Scientist: This site on uroporphyrinogen-III synthase from Pseudomonadota mixes small nonpolar patches with charged side chains and exposed backbone. How does a 63-residue minibinder cover such a surface while compensating polar groups for the water they lose?

The target sequence is: MTDTKNEGWYVISLRASGDHQALRRAAARRGARLLALSPWRIQARADEATRTALTSALQAERVLFTSPAAVDAAAGLETLTARRGQQWLAVGSGTAQALHRRGITDVVHPSRMDSEGLLAMPELQHLEGSQLGFVSAPDGRNLLAPSLVARGAHVLRADVYARHDIPLLSTALNKLQNLAAPACVLISSSGALDRVLQQLPAPARAALLARPAVVASERLAEHARVSGFREVLTAAGPRPVQLLDAAATRTRAAIR

The starting binder is: SGAVDELNRARVRRDFAEALAVFRARERRALARGRSEERIQRFFDNFLRAFGEYAANPNDDDF

The two are predicted to dock like this:
Amino acid sequence: MTDTKNEGWYVISLRASGDHQALRRAAARRGARLLALSPWRIQARADEATRTALTSALQAERVLFTSPAAVDAAAGLETLTARRGQQWLAVGSGTAQALHRRGITDVVHPSRMDSEGLLAMPELQHLEGSQLGFVSAPDGRNLLAPSLVARGAHVLRADVYARHDIPLLSTALNKLQNLAAPACVLISSSGALDRVLQQLPAPARAALLARPAVVASERLAEHARVSGFREVLTAAGPRPVQLLDAAATRTRAAIR
Amino acid sequence: SGAVDELNRARVRRDFAEALAVFRARERRALARGRSEERIQRFFDNFLRAFGEYAANPNDDDF
């Protein structure tokens, strides 16, 4: 280990390969380095069945996108264009911004970026007999689709990308196991956490679980606690600035 | 782990009860308005399929 005193502090990010940059930039603004643990990669789907499902979903009265990856994968299959009278919805501000970059400017998303906040949106209360495009992934499930169906929506699902498990990098495992600097683990996906813990050798797993976890929601907080984290802090939400605010506050308290 | 599996089972059970209550309220209104039982059954089958997909992997958040 080459670390010395004054090396600063770390955030440990559990996300898809190539999906750590927003957190890395937010961490750098707070004087933190980022250790990336990538248990999967995103693979856009381009087969004919996927294209057909997407075309059908995009014809719906309302179209909901569940992640920035869903927006990017869909845009790779066809030009995204809002029809007059069509409502375009995103589960959160990151997904809405991905749609904005693609020319879809009138996008609704909840201020509270979790399933409860989305399901409370006025646009999703009265769905009886209506069609709703649901542009997502097969492995990324939450309560949204069944709740919308229970409200009477005819959900037209397009699973436009998949997650493929990959081994964690051995250099990342060695860094995690030998990290002396203060660090917080940032958790915005229970699936990512589960896959990381499944891959970690016992010493590295113990090293991870010994760190404070900063989580994006109370559902994730419960998950982190039962996974073995002894200290769990719920951030104001899932945005990088929100996760880093909580992590920085906790790290300053620990340094005193 | 076993603790995570138990958490997930408890969440799925509660989530199903809540979503089913919403569906049943809608079903009652649809029956009162004269909608066919066959159409209502198809909606129920679709709900059960969508819920089953969530229940199989309830832990992923994509926000």
């Amino acid at each position: 280990m080459t670390d010395t005193k004054n090396e600063g502090w770390y955030v440990i990010s559990l996300r898809a390969s190539g999906d750590h940059q927003a957190l890395r930039r937010a961490a750098a603004r707070r004087g933190a380095r980022l250790l990336a643990l990538s248990p999967w990669r995103i693979q856009a789907r381009a087969d004919e069945a996927t294209r057909t499902a997407l075309t059908s979903a995009l014809q719906a009265e309302r179209v909901l996108f569940t992640s920035p990856a869903a927006v990017d994968a869909a845009a790779g299959l066809e030009t995204l264009t809002a029809r007059r009278g069509q409502q375009w919805l995103a589960v959160g501000s990151g997904t809405a911004q991905a749609l904005h970059r693609r020319g879809i400017t009138d996008v609704v998303h909840p201020s509270r970026m979790d399933s409860e906040g989305l399901l409370a949106m006025p646009e999703l209360q009265h769905l009886e007999g209506s069609q709703l495009g649901f542009v997502s992934a097969p492995d990324g499930r939450n309560l949204l689709a069944p709740s919308l169906v229970a409200r009477g929506a005819h959900v037209l699902r397009a699973d436009v990308y998949a997650r493929h498990d990959i081994p964690l990098l051995s250099t990342a495992l060695n860094k995690l196991q030998n990290l002396a600097a203060p660090a917080c683990v940032l958790i915005s996906s229970s699936g990512a956490l589960d896959r990381v813990l499944q891959q970690l050798p016992a010493p590295a797993r113990a090293a991870l679980l010994a760190r404070p976890a900063v989580v994006a929601s109370e559902r994730l907080a419960e998950h982190a606690r039962v996974s073995g984290f002894r200290e769990v802090l719920t951030a104001a939400g899932p945005r990088p600035v929100q996760l880093l605010d909580a992590a920085a506050t906790r790290t300053r308290a620990a340094i005193r | 782990s076993g603790a995570v599996d138990e958490l997930n089972r408890a969440r799925v059970r509660r989530d199903f009860a809540e979503a089913l209550a919403v569906f049943r309220a809608r079903e009652r209104r649809a029956l009162a308005r004269g909608r066919s039982e066959e159409r209502i059954q198809r909606f129920f089958d679709n709900f059960l399929r969508a819920f089953g997909e969530y229940a199989a992997n309830p832990n992923d958040d994509d926000f």

Colleague: It uses two helices and a C-terminal loop, and we can compare each variant with the parent, meaning the best design so far. All structures and effects on binding here are computed, not measured.

Scientist: Take p.Arg26Tyr, in the first helix. Binder Arg26 lies against target Glu128, Arg151 and Gly152, forms a salt bridge with Glu128 and hydrogen-bonds to the Ala150 backbone. What happens?

Colleague: The predicted effect is strongly negative, and no reliable bound arrangement emerges. Tyrosine lacks arginine's charge, so losing those polar links without compensation may be the cost. The parent stays.

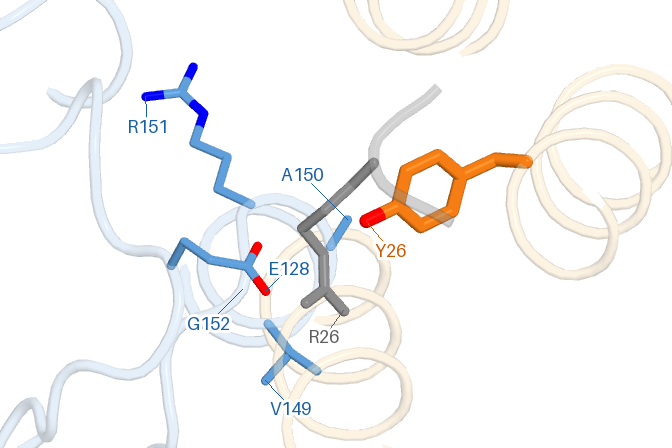
Binder p.Arg26Tyr is overlaid on the parent's pose, with the old side chain gray, the new one orange and target Glu128 and Val149 through Gly152 blue. In every panel, a dashed line is a polar contact in that particular model; the text goes by what most predictions agree on, which may be fewer bonds.

Scientist: What about p.Asp60Glu, in the loop? Binder Asp60 hydrogen-bonds through its backbone to target Ser190.

Colleague: This variant outperforms the parent in silico and replaces it. Glu60 keeps that bond, adds a backbone-to-backbone bond with Ser190, and rests against target Ser190, Arg219 and Leu220, forming a salt bridge with Arg219. Binder Asp62 also gains contacts with target Ser188 and Pro238. The extra methylene probably brings the carboxylate within reach of the arginine and helps seat the loop.

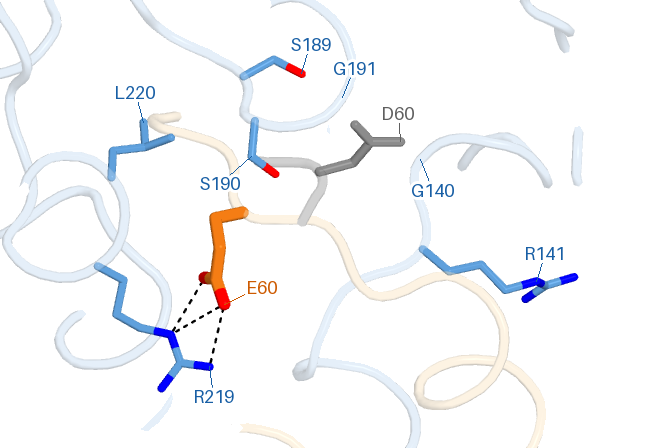
Binder p.Asp60Glu is shown with target residues including Ser190, Arg219 and Leu220.

Scientist: In the second helix, binder Tyr54 touches target Asn142, Leu143 and Pro146 and hydrogen-bonds to Arg219. How does p.Tyr54Ile fare?

Colleague: It is predicted to weaken binding greatly, and its placement is uncertain. Isoleucine is hydrophobic but supplies neither a broad ring nor a hydroxyl, and either omission could matter.

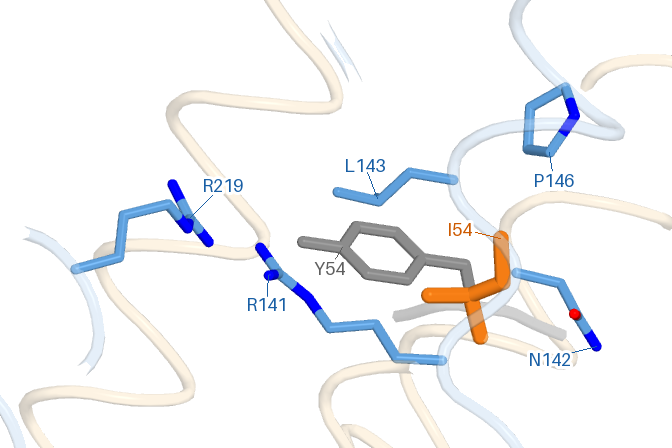
Binder p.Tyr54Ile appears with target Arg141, Asn142, Leu143, Pro146 and Arg219.

Scientist: And p.Phe47Tyr? Binder Phe47, on the same helix, sits against target Ala150.

Colleague: That brings a large predicted loss, with no dependable model of the complex. Only a hydroxyl is added, so perhaps it crowds a close fit or becomes buried without a partner.

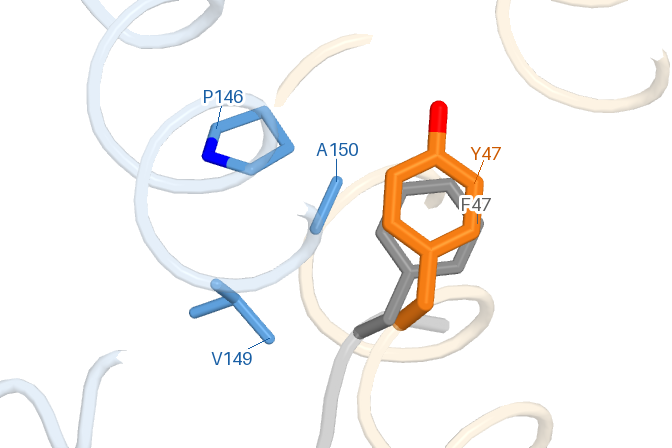
Binder p.Phe47Tyr is shown beside target Pro146, Val149 and Ala150.

Scientist: Binder Arg33, in the first helix, forms a salt bridge with target Glu128. What does p.Arg33His do?

Colleague: The predicted effect is about neutral, and the parent keeps Arg33. His33 makes no lasting target contact, while binder Asn57 gains a backbone hydrogen bond with target Arg141. The bridge may be worth little, as is common for exposed ion pairs, or the new bond may offset it.

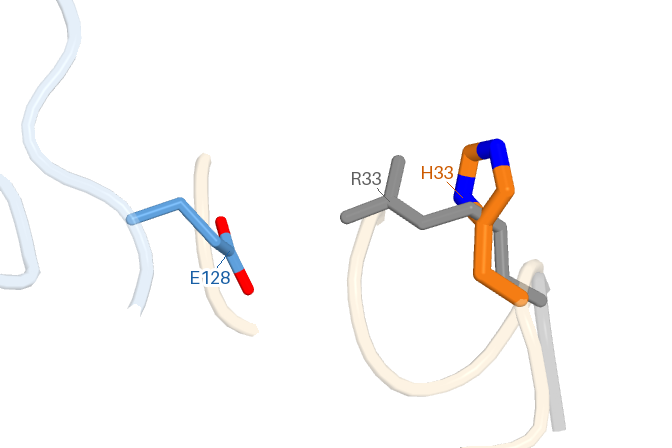
Binder p.Arg33His is shown with target Glu128.

Scientist: How about p.Phe51Leu, where the binder's second helix presses a ring against target Pro146?

Colleague: It is far inferior by the score and cannot be placed with confidence. Aromatic faces stack well against proline, and the smaller, branched leucine probably cannot reproduce that fit.

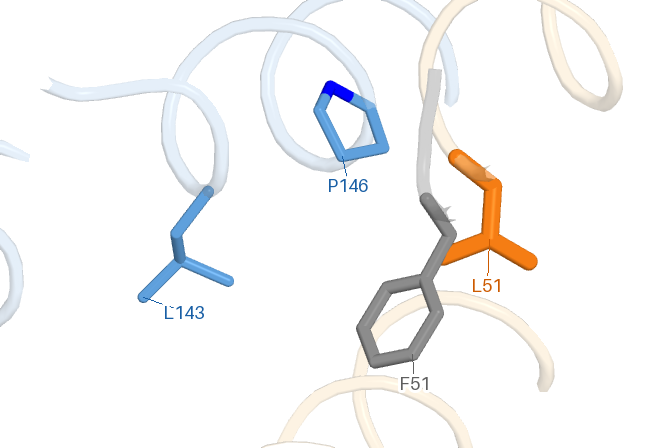
Binder p.Phe51Leu appears beside target Leu143 and Pro146.

Scientist: Consider p.Arg26Tyr + p.Phe43Gln. Binder Arg26 still contacts target Glu128, Ala150, Arg151 and Gly152, while Phe43, in the second helix, has no consistent partner on the target.

Colleague: The pair is predicted to strengthen binding, and both substitutions enter the parent. Tyr26 lies against target Glu128, Arg151 and Gly152. Gln43 touches Gly152 and hydrogen-bonds to the backbone of target Val149 and Ala153. Meanwhile, binder Ala50 loses contact with target Val149, and binder Glu53 with target Arg141.

Glutamine's amide may take over the job of satisfying the target's backbone, making tyrosine acceptable at 26. But p.Phe43Gln is not assessed alone, and the earlier tyrosine variant also lacks Glu60, so the credit belongs to the pair.

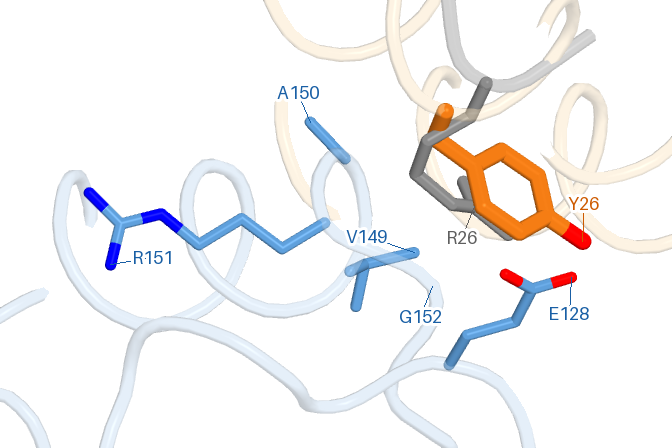
Binder p.Arg26Tyr is shown with target Glu128 and Val149 through Gly152.

Scientist: In this parent, binder Phe47 still rests on target Ala150. What follows from p.Phe47Asn?

Colleague: The variant underperforms badly in silico, leaving no trustworthy contacts to inspect. Asparagine is smaller than phenylalanine and tyrosine larger, but both add polarity, which suggests that this spot favors a purely nonpolar ring.

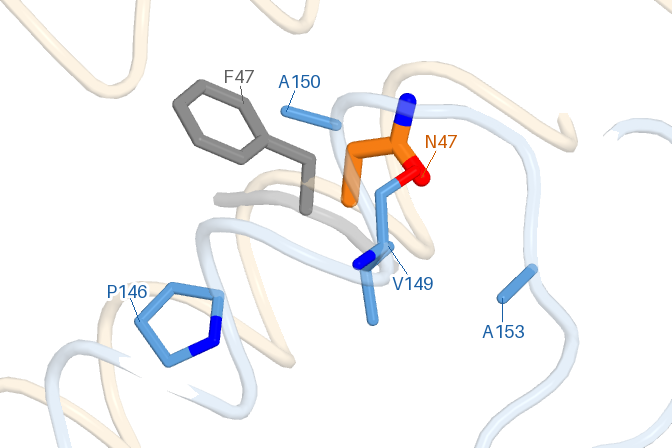
Binder p.Phe47Asn is overlaid on the parent's pose near target Pro146, Val149, Ala150 and Ala153.

Scientist: Its neighbor, binder Asn46, only grazes target Val149. What about p.Asn46Arg?

Colleague: The predicted loss is large, and the binding geometry is unresolved. That faint original contact does not explain it, though a long, charged side chain may be hard to accommodate here.

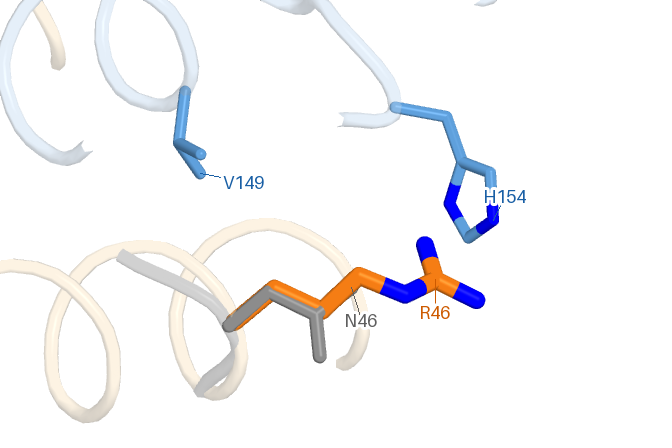
Binder p.Asn46Arg is overlaid on the parent's pose beside target Val149 and His154.

Scientist: In the first helix, binder Arg29 brushes target Glu128 and Arg151. How does p.Arg29Met compare?

Colleague: It is inferior by the score, so Arg29 stays. Met29 contacts target Glu128, which gains salt bridges with binder Arg33 and Arg39. In the loop, however, binder Asn59 loses its hydrogen bond to target Gly191, and binder Phe63 loses target Leu118. A positive charge may suit position 29 better, but these mixed changes give no clear cause.

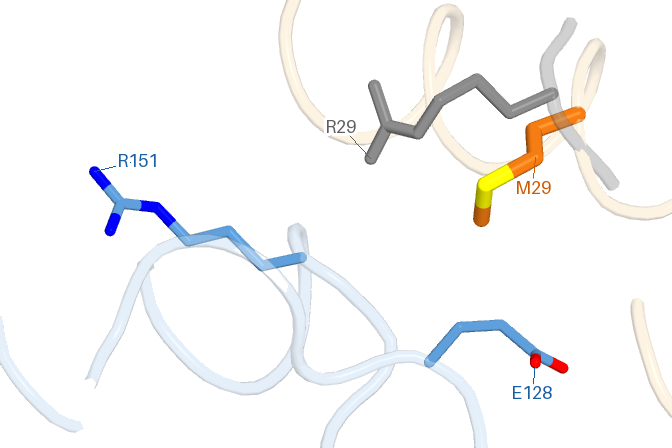
Binder p.Arg29Met appears with target Glu128 and Arg151.

Scientist: What of p.Phe51Val + p.Glu60Trp? Binder Phe51 now touches target Leu143 and Pro146, while Glu60 bonds to target Ser190, touches Leu220 and pairs with Arg219.

Colleague: Together they are predicted to weaken binding sharply, with no convincing docked structure. Valine removes the ring, as leucine does, and tryptophan replaces a carboxylate with uncharged bulk. Either could be responsible, and their effects cannot be separated.

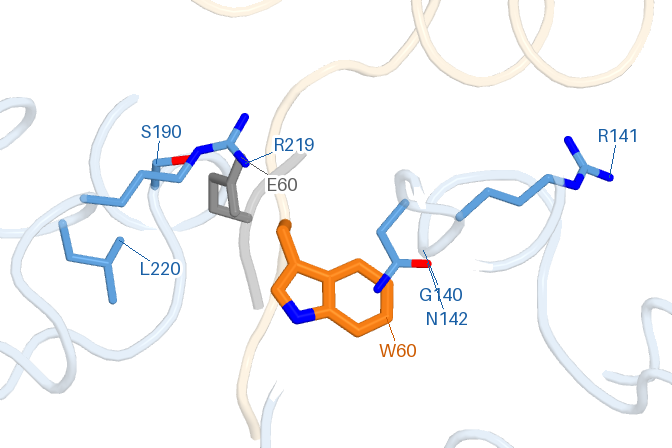
Binder p.Glu60Trp is shown with target residues including Ser190, Arg219 and Leu220.

Scientist: Binder Asp15, in the first helix, touches target Leu143 and forms a salt bridge with Arg219. What happens with p.Asp15Ser?

Colleague: Its predicted effect is strongly negative. Ser15 has no persistent target contact, binder Leu7 loses target His223, and binder Arg11 no longer lies against Arg219. The aspartate may hold this end of the helix in place, partly by offsetting the positive charges of binder Arg11 and Arg14 near that target arginine.

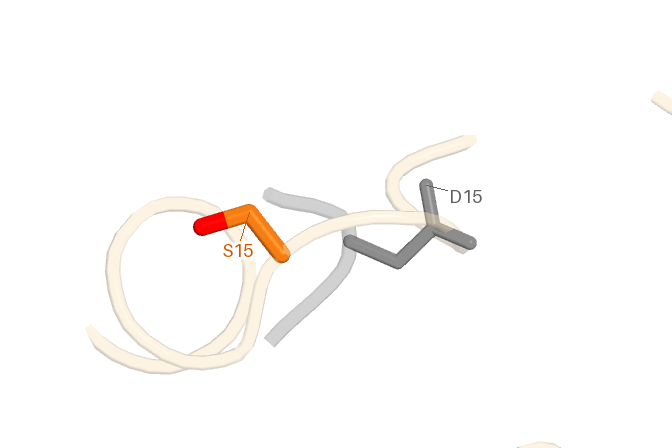
Binder p.Asp15Ser is shown with the parent overlaid on the new pose and no target residue near enough to draw.

Scientist: And p.Asp15Asn, replacing that same partner of target Leu143 and Arg219?

Colleague: It also underperforms by a wide margin in silico. Asn15 retains the Leu143 contact but lacks the salt bridge. Binder Glu60 loses target Leu220, and binder Asp62 exchanges its contacts with target Ser188 for a bridge to Arg163. Since asparagine nearly matches aspartate in size, the two variants point to charge as the likely requirement.

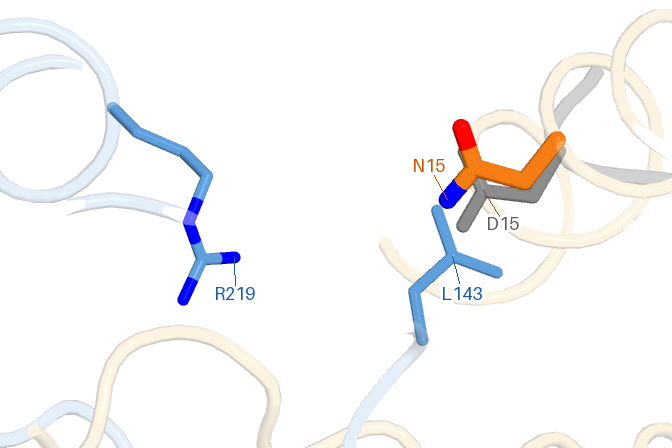
Binder p.Asp15Asn appears with target Leu143 and Arg219.

Scientist: One helical turn along, binder Ala19 makes only glancing contact with target Ala150. What does p.Ala19Leu give?

Colleague: A predicted gain, and this variant becomes the parent. Leu19 reaches target Pro146 and Ser147, and binder Glu60 adds packing against target Ser190. Leucine probably fills space that alanine leaves open against the target helix.

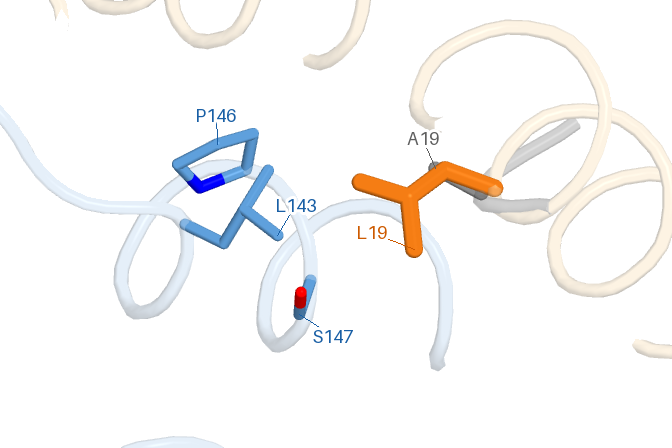
Binder p.Ala19Leu is shown beside target Leu143, Pro146 and Ser147.

Scientist: How about p.Gln43Ile? Binder Gln43 touches target Gly152 and hydrogen-bonds to the backbone of Val149 and Ala153.

Colleague: It is far inferior by the score. Ile43 only skims target Val149 and Gly152. Binder Phe47 gains target Pro146, but binder Tyr54 and Asn57 lose contacts with target Arg141, and binder Asn59 with target Gly140. Isoleucine's side chain cannot hydrogen-bond, which supports the inference that the amide matters here.

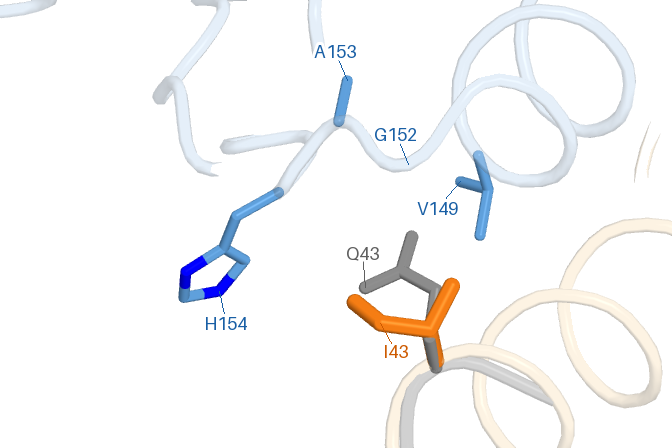
Binder p.Gln43Ile appears with target Val149, Gly152, Ala153 and His154.

Scientist: Which design ranks highest overall?

Colleague: The one carrying p.Ala19Leu + p.Arg26Tyr + p.Phe43Gln + p.Asp60Glu, which far outperforms the start in silico.

Its sequence is: SGAVDELNRARVRRDFAELLAVFRAYERRALARGRSEERIQRQFDNFLRAFGEYAANPNEDDF

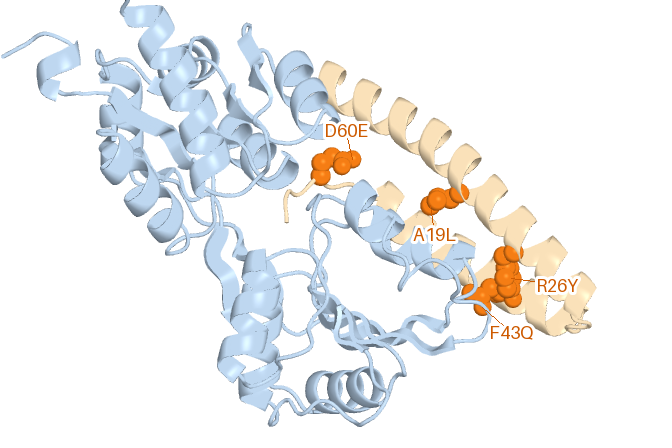
The final complex shows the target in pale blue and the binder in pale orange, with side chains that differ from the start as orange spheres.

Scientist: So what does this target want from a binder?

Colleague: The predictions favor negative charges at binder positions 15 and 60, both facing target Arg219, with glutamate's longer reach at 60. Along the target's Leu143 to Ala150 helix, they favor the rings of binder Phe47, Phe51 and Tyr54, plus leucine at 19. Where that helix ends, they favor an amide at binder position 43 to bond with exposed backbone, accompanied by Tyr26. Binder Leu7 and Phe63 add modelled packing, though no variant probes them, while Arg33 appears dispensable.

They disfavor neutralizing Asp15, replacing the rings at 51 or 54 with aliphatic side chains, adding polarity at 47, and placing arginine at 46, methionine at 29 or isoleucine at 43. Tyrosine at 26 is favored only alongside Gln43 among these variants, so a substitution is best judged together with its neighbors.